Engineer: The target is an HTH crp-type domain-containing protein from Lactobacillaceae.

Target sequence: MHSALQQIGLFLLYCAHEHIPITREKITYEVDTSYRNINRVLKKLADINVIQINRSIIKITDFQTLQQIVETED

Starting nanobody: QWQLVESGGGLVQAGGSLRLSCTASGFTVSRWIMGWYRQTAGNEREWVAFINGDGFTNYADSVKGRFTISRDNAKNTVYLQMNSLKPEDTAVYYCATIWAALSDDGSWGQGTPVTVSS

The two are predicted to dock like this:
Amino acid sequence: MHSALQQIGLFLLYCAHEHIPITREKITYEVDTSYRNINRVLKKLADINVIQINRSIIKITDFQTLQQIVETED
Amino acid sequence: QWQLVESGGGLVQAGGSLRLSCTASGFTVSRWIMGWYRQTAGNEREWVAFINGDGFTNYADSVKGRFTISRDNAKNTVYLQMNSLKPEDTAVYYCATIWAALSDDGSWGQGTPVTVSS
């Protein structure tokens, strides 16, 4: 889980920095974890208003919090 | 070694107010994104609010304008001020680091029960 959350979060931040549109399909292709883990992590991030999911399109709504989530370790 | 202890819950009439407290030991709350969650019987825990390391806050739509999360770094304590309480707010309230809450293996404290009567 820690690895999946960090991998997905880093990929989202990378896409945002590079102005690459974020889709669920692109995350599935680029991030080396299961589809189930991807969906679980995306749902949890959306539930706390850090991202917004419309169909398969993902938008980051709170970049600084996402950065802190990705940087957190314990 | 890490502990979070929730307190301040109780019985209150609809329209009333309560302030919940979450005191940490073993770590410093200001270094983490701290959140409040709540749970009713038979349902998954739902996110209520968080305060990030920079002090910015966010809220679930169901509590916006009624609840305020805050932090007292000197007391290593996070608060949830709950105003205009509704029966729908009845739940056991938990605090956690957002990291623990997002983990499948995260552990939860005992929580503090809040009952809002009509």
């Amino acid at each position: 889980m820690h690895s999946a959350l960090q991998q997905i979060g880093l990929f989202l931040l990378y896409c945002a920095h590079e102005h690459i549109p974020i889709t669920r399909e692109k995350i599935t292709y680029e991030v080396d974890t299961s589809y189930r883990n991807i969906n679980r992590v995306l749902k949890k991030l959306a539930d706390i208003n850090v991202i917004q999911i419309n169909r398969s399109i993902i938008k980051i709504t709170d970049f600084q919090t996402l950065q802190q989530i990705v940087e957190t370790e314990d | 070694q890490w502990q979070l202890v929730e307190s301040g819950g109780g019985l209150v009439q609809a329209g009333g107010s309560l302030r919940l407290s979450c005191t940490a030991s073993g770590f410093t709350v200001s270094r983490w994104i701290m959140g409040w969650y709540r749970q009713t019987a038979g349902n998954e825990r739902e996110w209520v609010a968080f305060i990030n390391g920079d002090g910015f806050t966010n809220y679930a739509d169901s509590v916006k304008g009624r609840f305020t999360i805050s932090r007292d770094n000197a007391k290593n304590t996070v608060y949830l001020q709950m105003n205009s309480l509704k029966p729908e707010d009845t739940a056991v309230y938990y605090c956690a680091t957002i990291w623990a809450a997002l983990s499948d293996d995260g552990s939860w404290g005992q929580g503090t029960p809040v009952t809002v009567s009509s």

Analyst: Every structure and binding outcome here is computed, and none is measured.

Engineer: Numbering sequentially along each chain, what comes of changing the binder's isoleucine 98 to valine, in CDR3?

Analyst: Predicted affinity is about the same, so the starting design remains the incumbent. Ile98 rests against the target's Ile69, while valine, one carbon smaller, only grazes target Ile48. That small loss of packing seems tolerable.

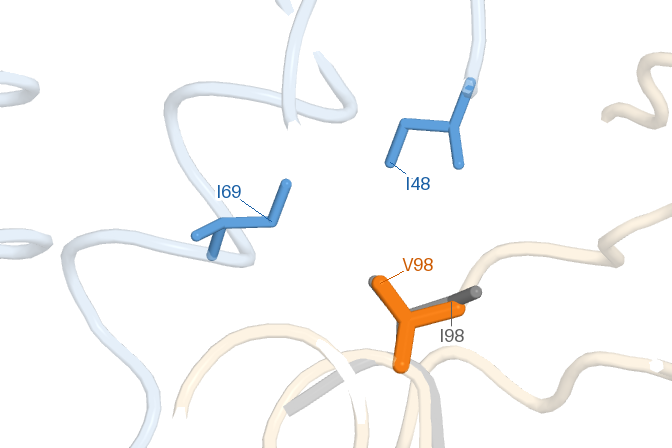
Isoleucine 98 to valine, with the old side chain gray, the new one orange, and target Ile48 and Ile69 blue. Only one of the repeated predictions is pictured each time, with dashes for its possible hydrogen bonds; the description keeps to bonds found in a majority of the models.

Engineer: What about leucine 102 to arginine, also in CDR3?

Analyst: Predicted affinity falls sharply. Leu102 lies against the target's Leu5, Lys44 and Ile69 and makes a backbone hydrogen bond to Lys44. The variant has no reliable pose, but a long, positive side chain plausibly suits neither the hydrophobic residues nor the lysine. Leucine stays.

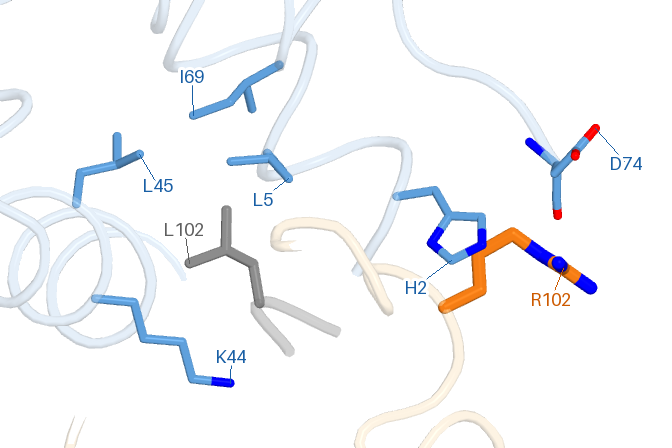
Leucine 102 to arginine, overlaid on the earlier design's pose, with target Leu5, Lys44, Leu45 and Ile69.

Engineer: And phenylalanine 50 to valine, in CDR2?

Analyst: That is predicted to diminish binding greatly, so it is dropped. The Phe50 ring covers the target's Ile48, Val50 and Thr65. Valine is probably too short to span this patch, though the variant cannot be placed with enough confidence to tell.

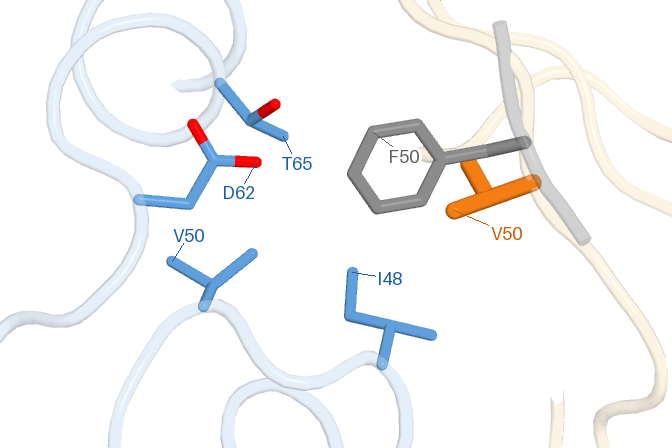
Phenylalanine 50 to valine, with target Ile48, Val50, Asp62 and Thr65.

Engineer: How does the binder fare with isoleucine 98 to leucine?

Analyst: Predicted affinity is much lower, and isoleucine stays. No trustworthy pose shows what becomes of its contact with target Ile69. Since valine is tolerated and equally hydrophobic leucine is not, the position may need the branching close to the backbone that valine and isoleucine share.

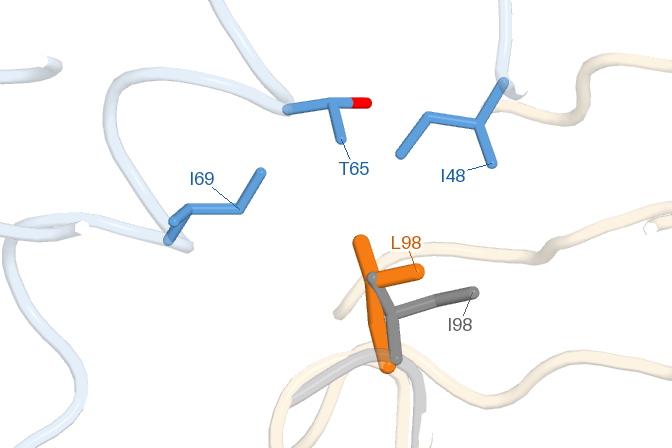
Isoleucine 98 to leucine, with target Ile48, Thr65 and Ile69.

Engineer: What does tryptophan 99 to valine do in CDR3?

Analyst: Predicted affinity rises substantially, making this variant the incumbent. Trp99 leans on the target's Thr72, whereas Val99 meets target Glu73. Elsewhere, binder Asn58 gains a hydrogen bond to target Asn49. Removing the bulky ring may let the binder settle better against the target's C-terminal loop.

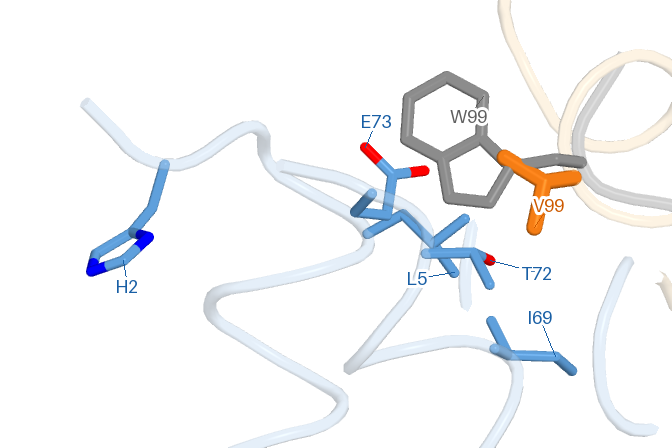
Tryptophan 99 to valine, with target Ile69, Thr72 and Glu73.

Engineer: With Val99 in the binder, what about phenylalanine 50 to methionine?

Analyst: Predicted affinity falls steeply, so phenylalanine stays. Methionine still reaches the target's Ile48 and Thr65 but loses Val50. Binder Ile33 picks up target Thr65, while binder Asn58 loses its hydrogen bond to target Asn49. A flexible chain appears to be a poor substitute for a broad, flat ring.

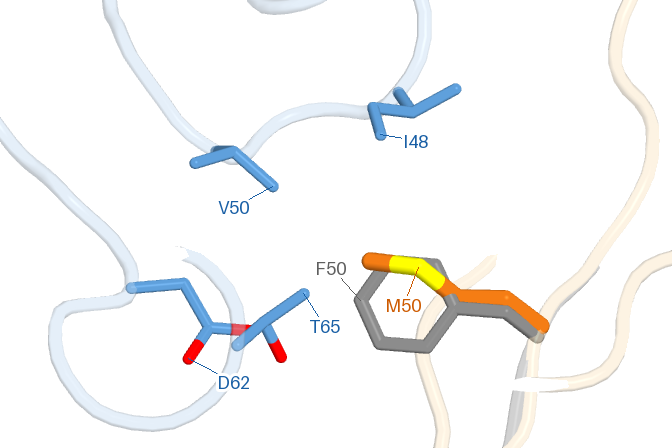
Phenylalanine 50 to methionine, with target Ile48, Val50, Asp62 and Thr65.

Engineer: And aspartate 104 to glycine, in CDR3?

Analyst: Predicted affinity hardly moves, and the incumbent stands. Asp104 lies against the target's Arg40 and forms salt bridges with it and Lys44, while glycine merely brushes Lys44. These charge pairs seem to add little, perhaps because water competes for the same groups.

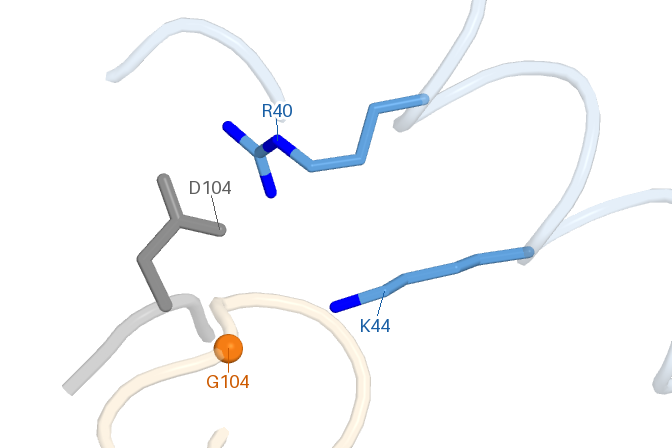
Aspartate 104 to glycine, with target Arg40 and Lys44.

Engineer: What happens with the binder's phenylalanine 50 to leucine?

Analyst: Predicted affinity is far lower, and the change is dropped. Like methionine, leucine keeps the target's Ile48 and Thr65 but misses Val50. Binder Val99 gains contact with target Thr72, but binder Asn58 and Leu102 lose target Asn49 and Ile69, respectively. Hydrophobicity alone seems insufficient without the ring's reach and shape.

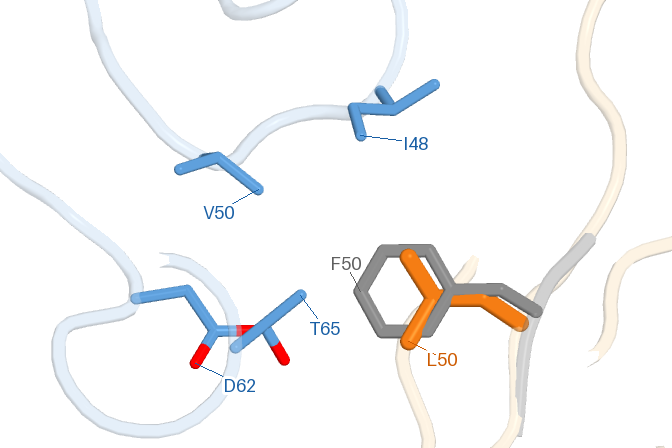
Phenylalanine 50 to leucine, with target Ile48, Val50, Asp62 and Thr65.

Engineer: In CDR1, what about tryptophan 32 to lysine?

Analyst: It is predicted to boost binding, and Lys32 joins Val99 in the incumbent. Tryptophan sits against the target's Thr72, while lysine only skims target Asp74. Binder Ile33 also gains packing with target Thr65. A positive charge may suit the target's acidic tail, or shedding the large ring may be what helps.

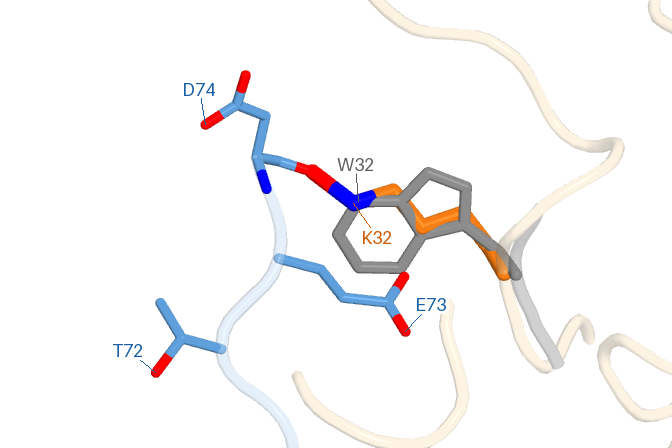
Tryptophan 32 to lysine, with target Thr72, Glu73 and Asp74.

Engineer: And at the same position, lysine 32 to leucine?

Analyst: Predicted affinity is essentially unchanged, so lysine stays. The faint touch on target Asp74 disappears, and leucine finds no lasting partner. An uncharged residue doing as well suggests that the earlier gain owes more to removing tryptophan than to adding charge.

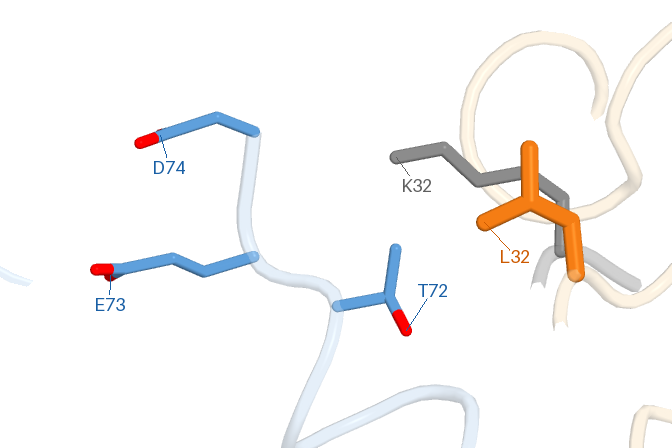
Lysine 32 to leucine, with target Thr72, Glu73 and Asp74.

Engineer: What does tyrosine 59 to threonine do in CDR2?

Analyst: Predicted affinity stays about level, and the incumbent holds. Tyr59 makes a backbone hydrogen bond to the target's Asn49, which threonine only brushes. Neither that bond nor the ring looks essential.

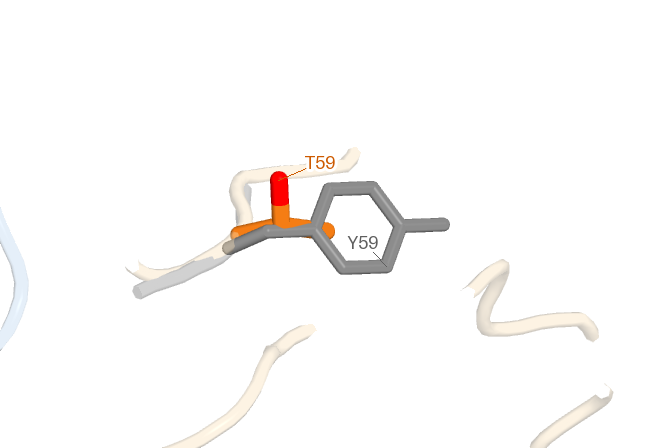
Tyrosine 59 to threonine, with no target residue close enough to be drawn.

Engineer: How about serine 103 to methionine, in CDR3?

Analyst: There is little difference in predicted affinity, so serine remains. Ser103 grazes the target's Leu5, and methionine extends to target Ser3 and Arg40 as well. All these contacts are glancing, so the added length probably buries little surface.

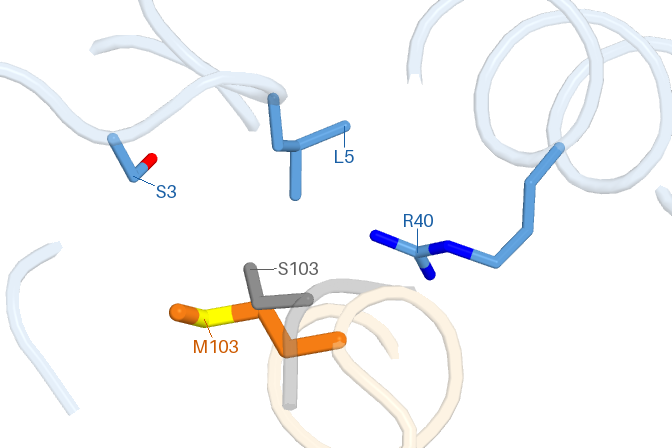
Serine 103 to methionine, with target Ser3, Leu5 and Arg40.

Engineer: And arginine 31 to glycine, in CDR1?

Analyst: Predicted affinity is much the same, and arginine is kept. Neither residue holds a steady contact with the target, which fits the small effect of losing a long, charged side chain.

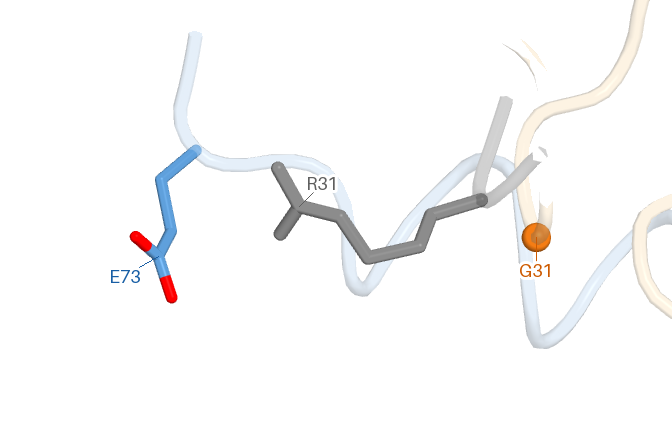
Arginine 31 to glycine, with target Glu73.

Engineer: What comes of phenylalanine 56 to tyrosine, in CDR2?

Analyst: Predicted affinity holds steady, leaving the incumbent in place. A light touch on the target's Gln64 gives way to light touches on its Asp62 and Thr65, and binder Ala101 gains a backbone hydrogen bond to target Lys44. The added hydroxyl appears to find no firm partner.

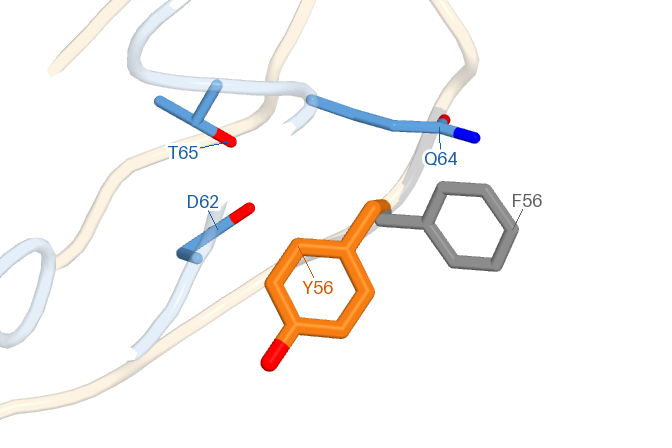
Phenylalanine 56 to tyrosine, with target Asp62, Gln64 and Thr65.

Engineer: What about glycine 53 to leucine, in the same loop?

Analyst: Predicted affinity is higher, and the incumbent now carries Leu53 with Lys32 and Val99. Leucine keeps glycine's backbone hydrogen bond to the target's Gln68 and adds packing against that helical residue. Binder Lys32 gains a hydrogen bond to the backbone of target Glu73, and binder Thr97 gains one to target Asp74. Binder Ile98 now meets target Ile69, while binder Ile33 leaves target Thr65. The benefit may come from both the local packing and this wider adjustment.

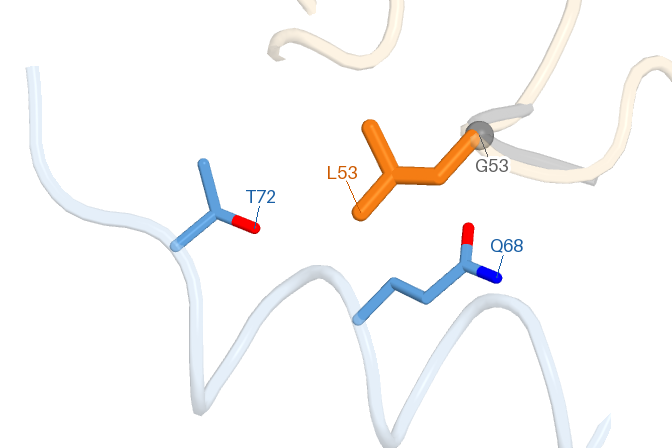
Glycine 53 to leucine, with target Gln68 and Thr72.

Engineer: Back in CDR3, how does valine 99 to asparagine fare?

Analyst: Predicted affinity barely shifts, so valine stays. In the incumbent, Val99 nestles against the target's Ile69 and Asp74, while asparagine hydrogen bonds to the target backbone at Ile69 and Thr72. Binder Leu102 gains a backbone hydrogen bond to target Lys44, and binder Asp104 gains packing and a salt bridge with target Arg40. The polar contacts may simply offset the lost packing, suggesting that modest size matters more here than hydrophobicity.

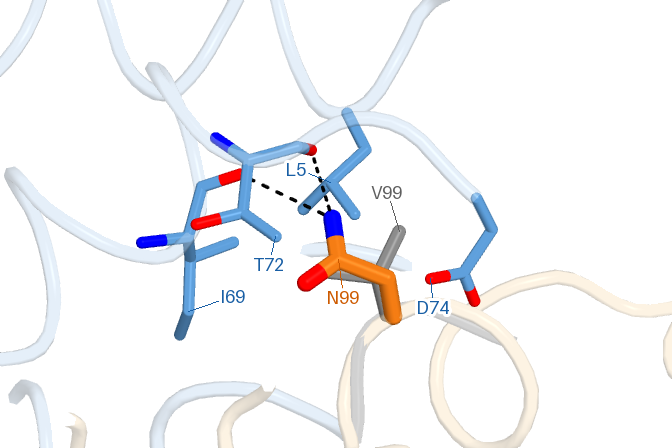
Valine 99 to asparagine, with target Leu5, Ile69, Thr72 and Asp74.

Engineer: And the binder's tyrosine 59 to methionine?

Analyst: Predicted affinity is comparable, and the change is not kept. As with threonine, the backbone hydrogen bond to target Asn49 fades to a slight touch at no apparent cost.

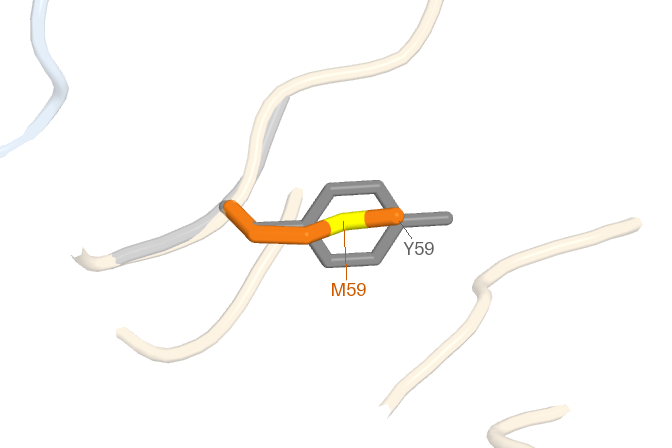
Tyrosine 59 to methionine, with no target residue near enough to show.

Engineer: What about tyrosine 59 to aspartate?

Analyst: Predicted affinity is again about the same, and the binder keeps tyrosine. Aspartate also gives up the backbone bond and just grazes target Asn49. Aromatic, polar, hydrophobic and acidic residues all fare alike, so this side chain probably contributes little.

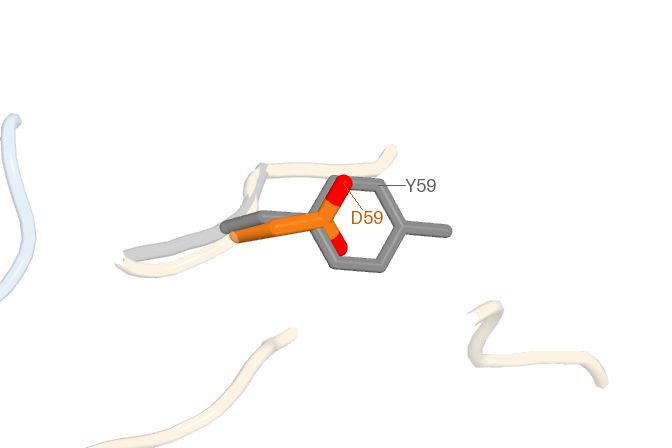
Tyrosine 59 to aspartate, with no target residue within drawing range.

Engineer: Which design is best overall?

Analyst: The incumbent that combines tryptophan 32 to lysine, glycine 53 to leucine and tryptophan 99 to valine. Its predicted affinity is far higher than the starting design's, and its interface is modelled with confidence.

Its sequence: QWQLVESGGGLVQAGGSLRLSCTASGFTVSRKIMGWYRQTAGNEREWVAFINLDGFTNYADSVKGRFTISRDNAKNTVYLQMNSLKPEDTAVYYCATIVAALSDDGSWGQGTPVTVSS

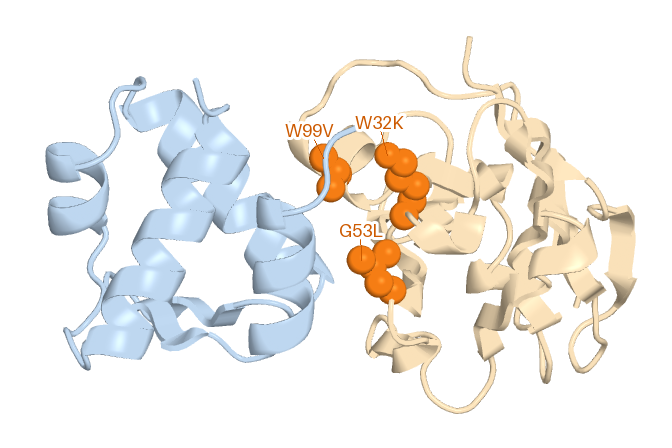
The whole final complex, with the target pale blue, the binder pale orange and the side chains that differ from the start as orange spheres.

Engineer: So what does this target want from a binder?

Analyst: The predictions favor closely fitted hydrophobic side chains over the target's Leu5, Ile48, Val50 and Ile69. On the binder, that means the phenylalanine ring at 50, leucine at 102, and isoleucine or valine at 98. Binder Ile33 and framework Trp47 adjoin that core, and Asn52, Asp54 and Asn58 supply hydrogen bonds, though no variant tests them.

Around the core, the predictions favor leucine at binder position 53, against target Gln68, and residues smaller than tryptophan facing the target's tail: valine or asparagine at 99, and lysine or leucine at 32. Binder positions 31, 56, 59, 103 and 104 tolerate the changes tried, even the loss of salt bridges at 104. What the predictions disfavor in the binder is an aliphatic replacement at 50, leucine at 98, arginine at 102, and tryptophan at 32 or 99.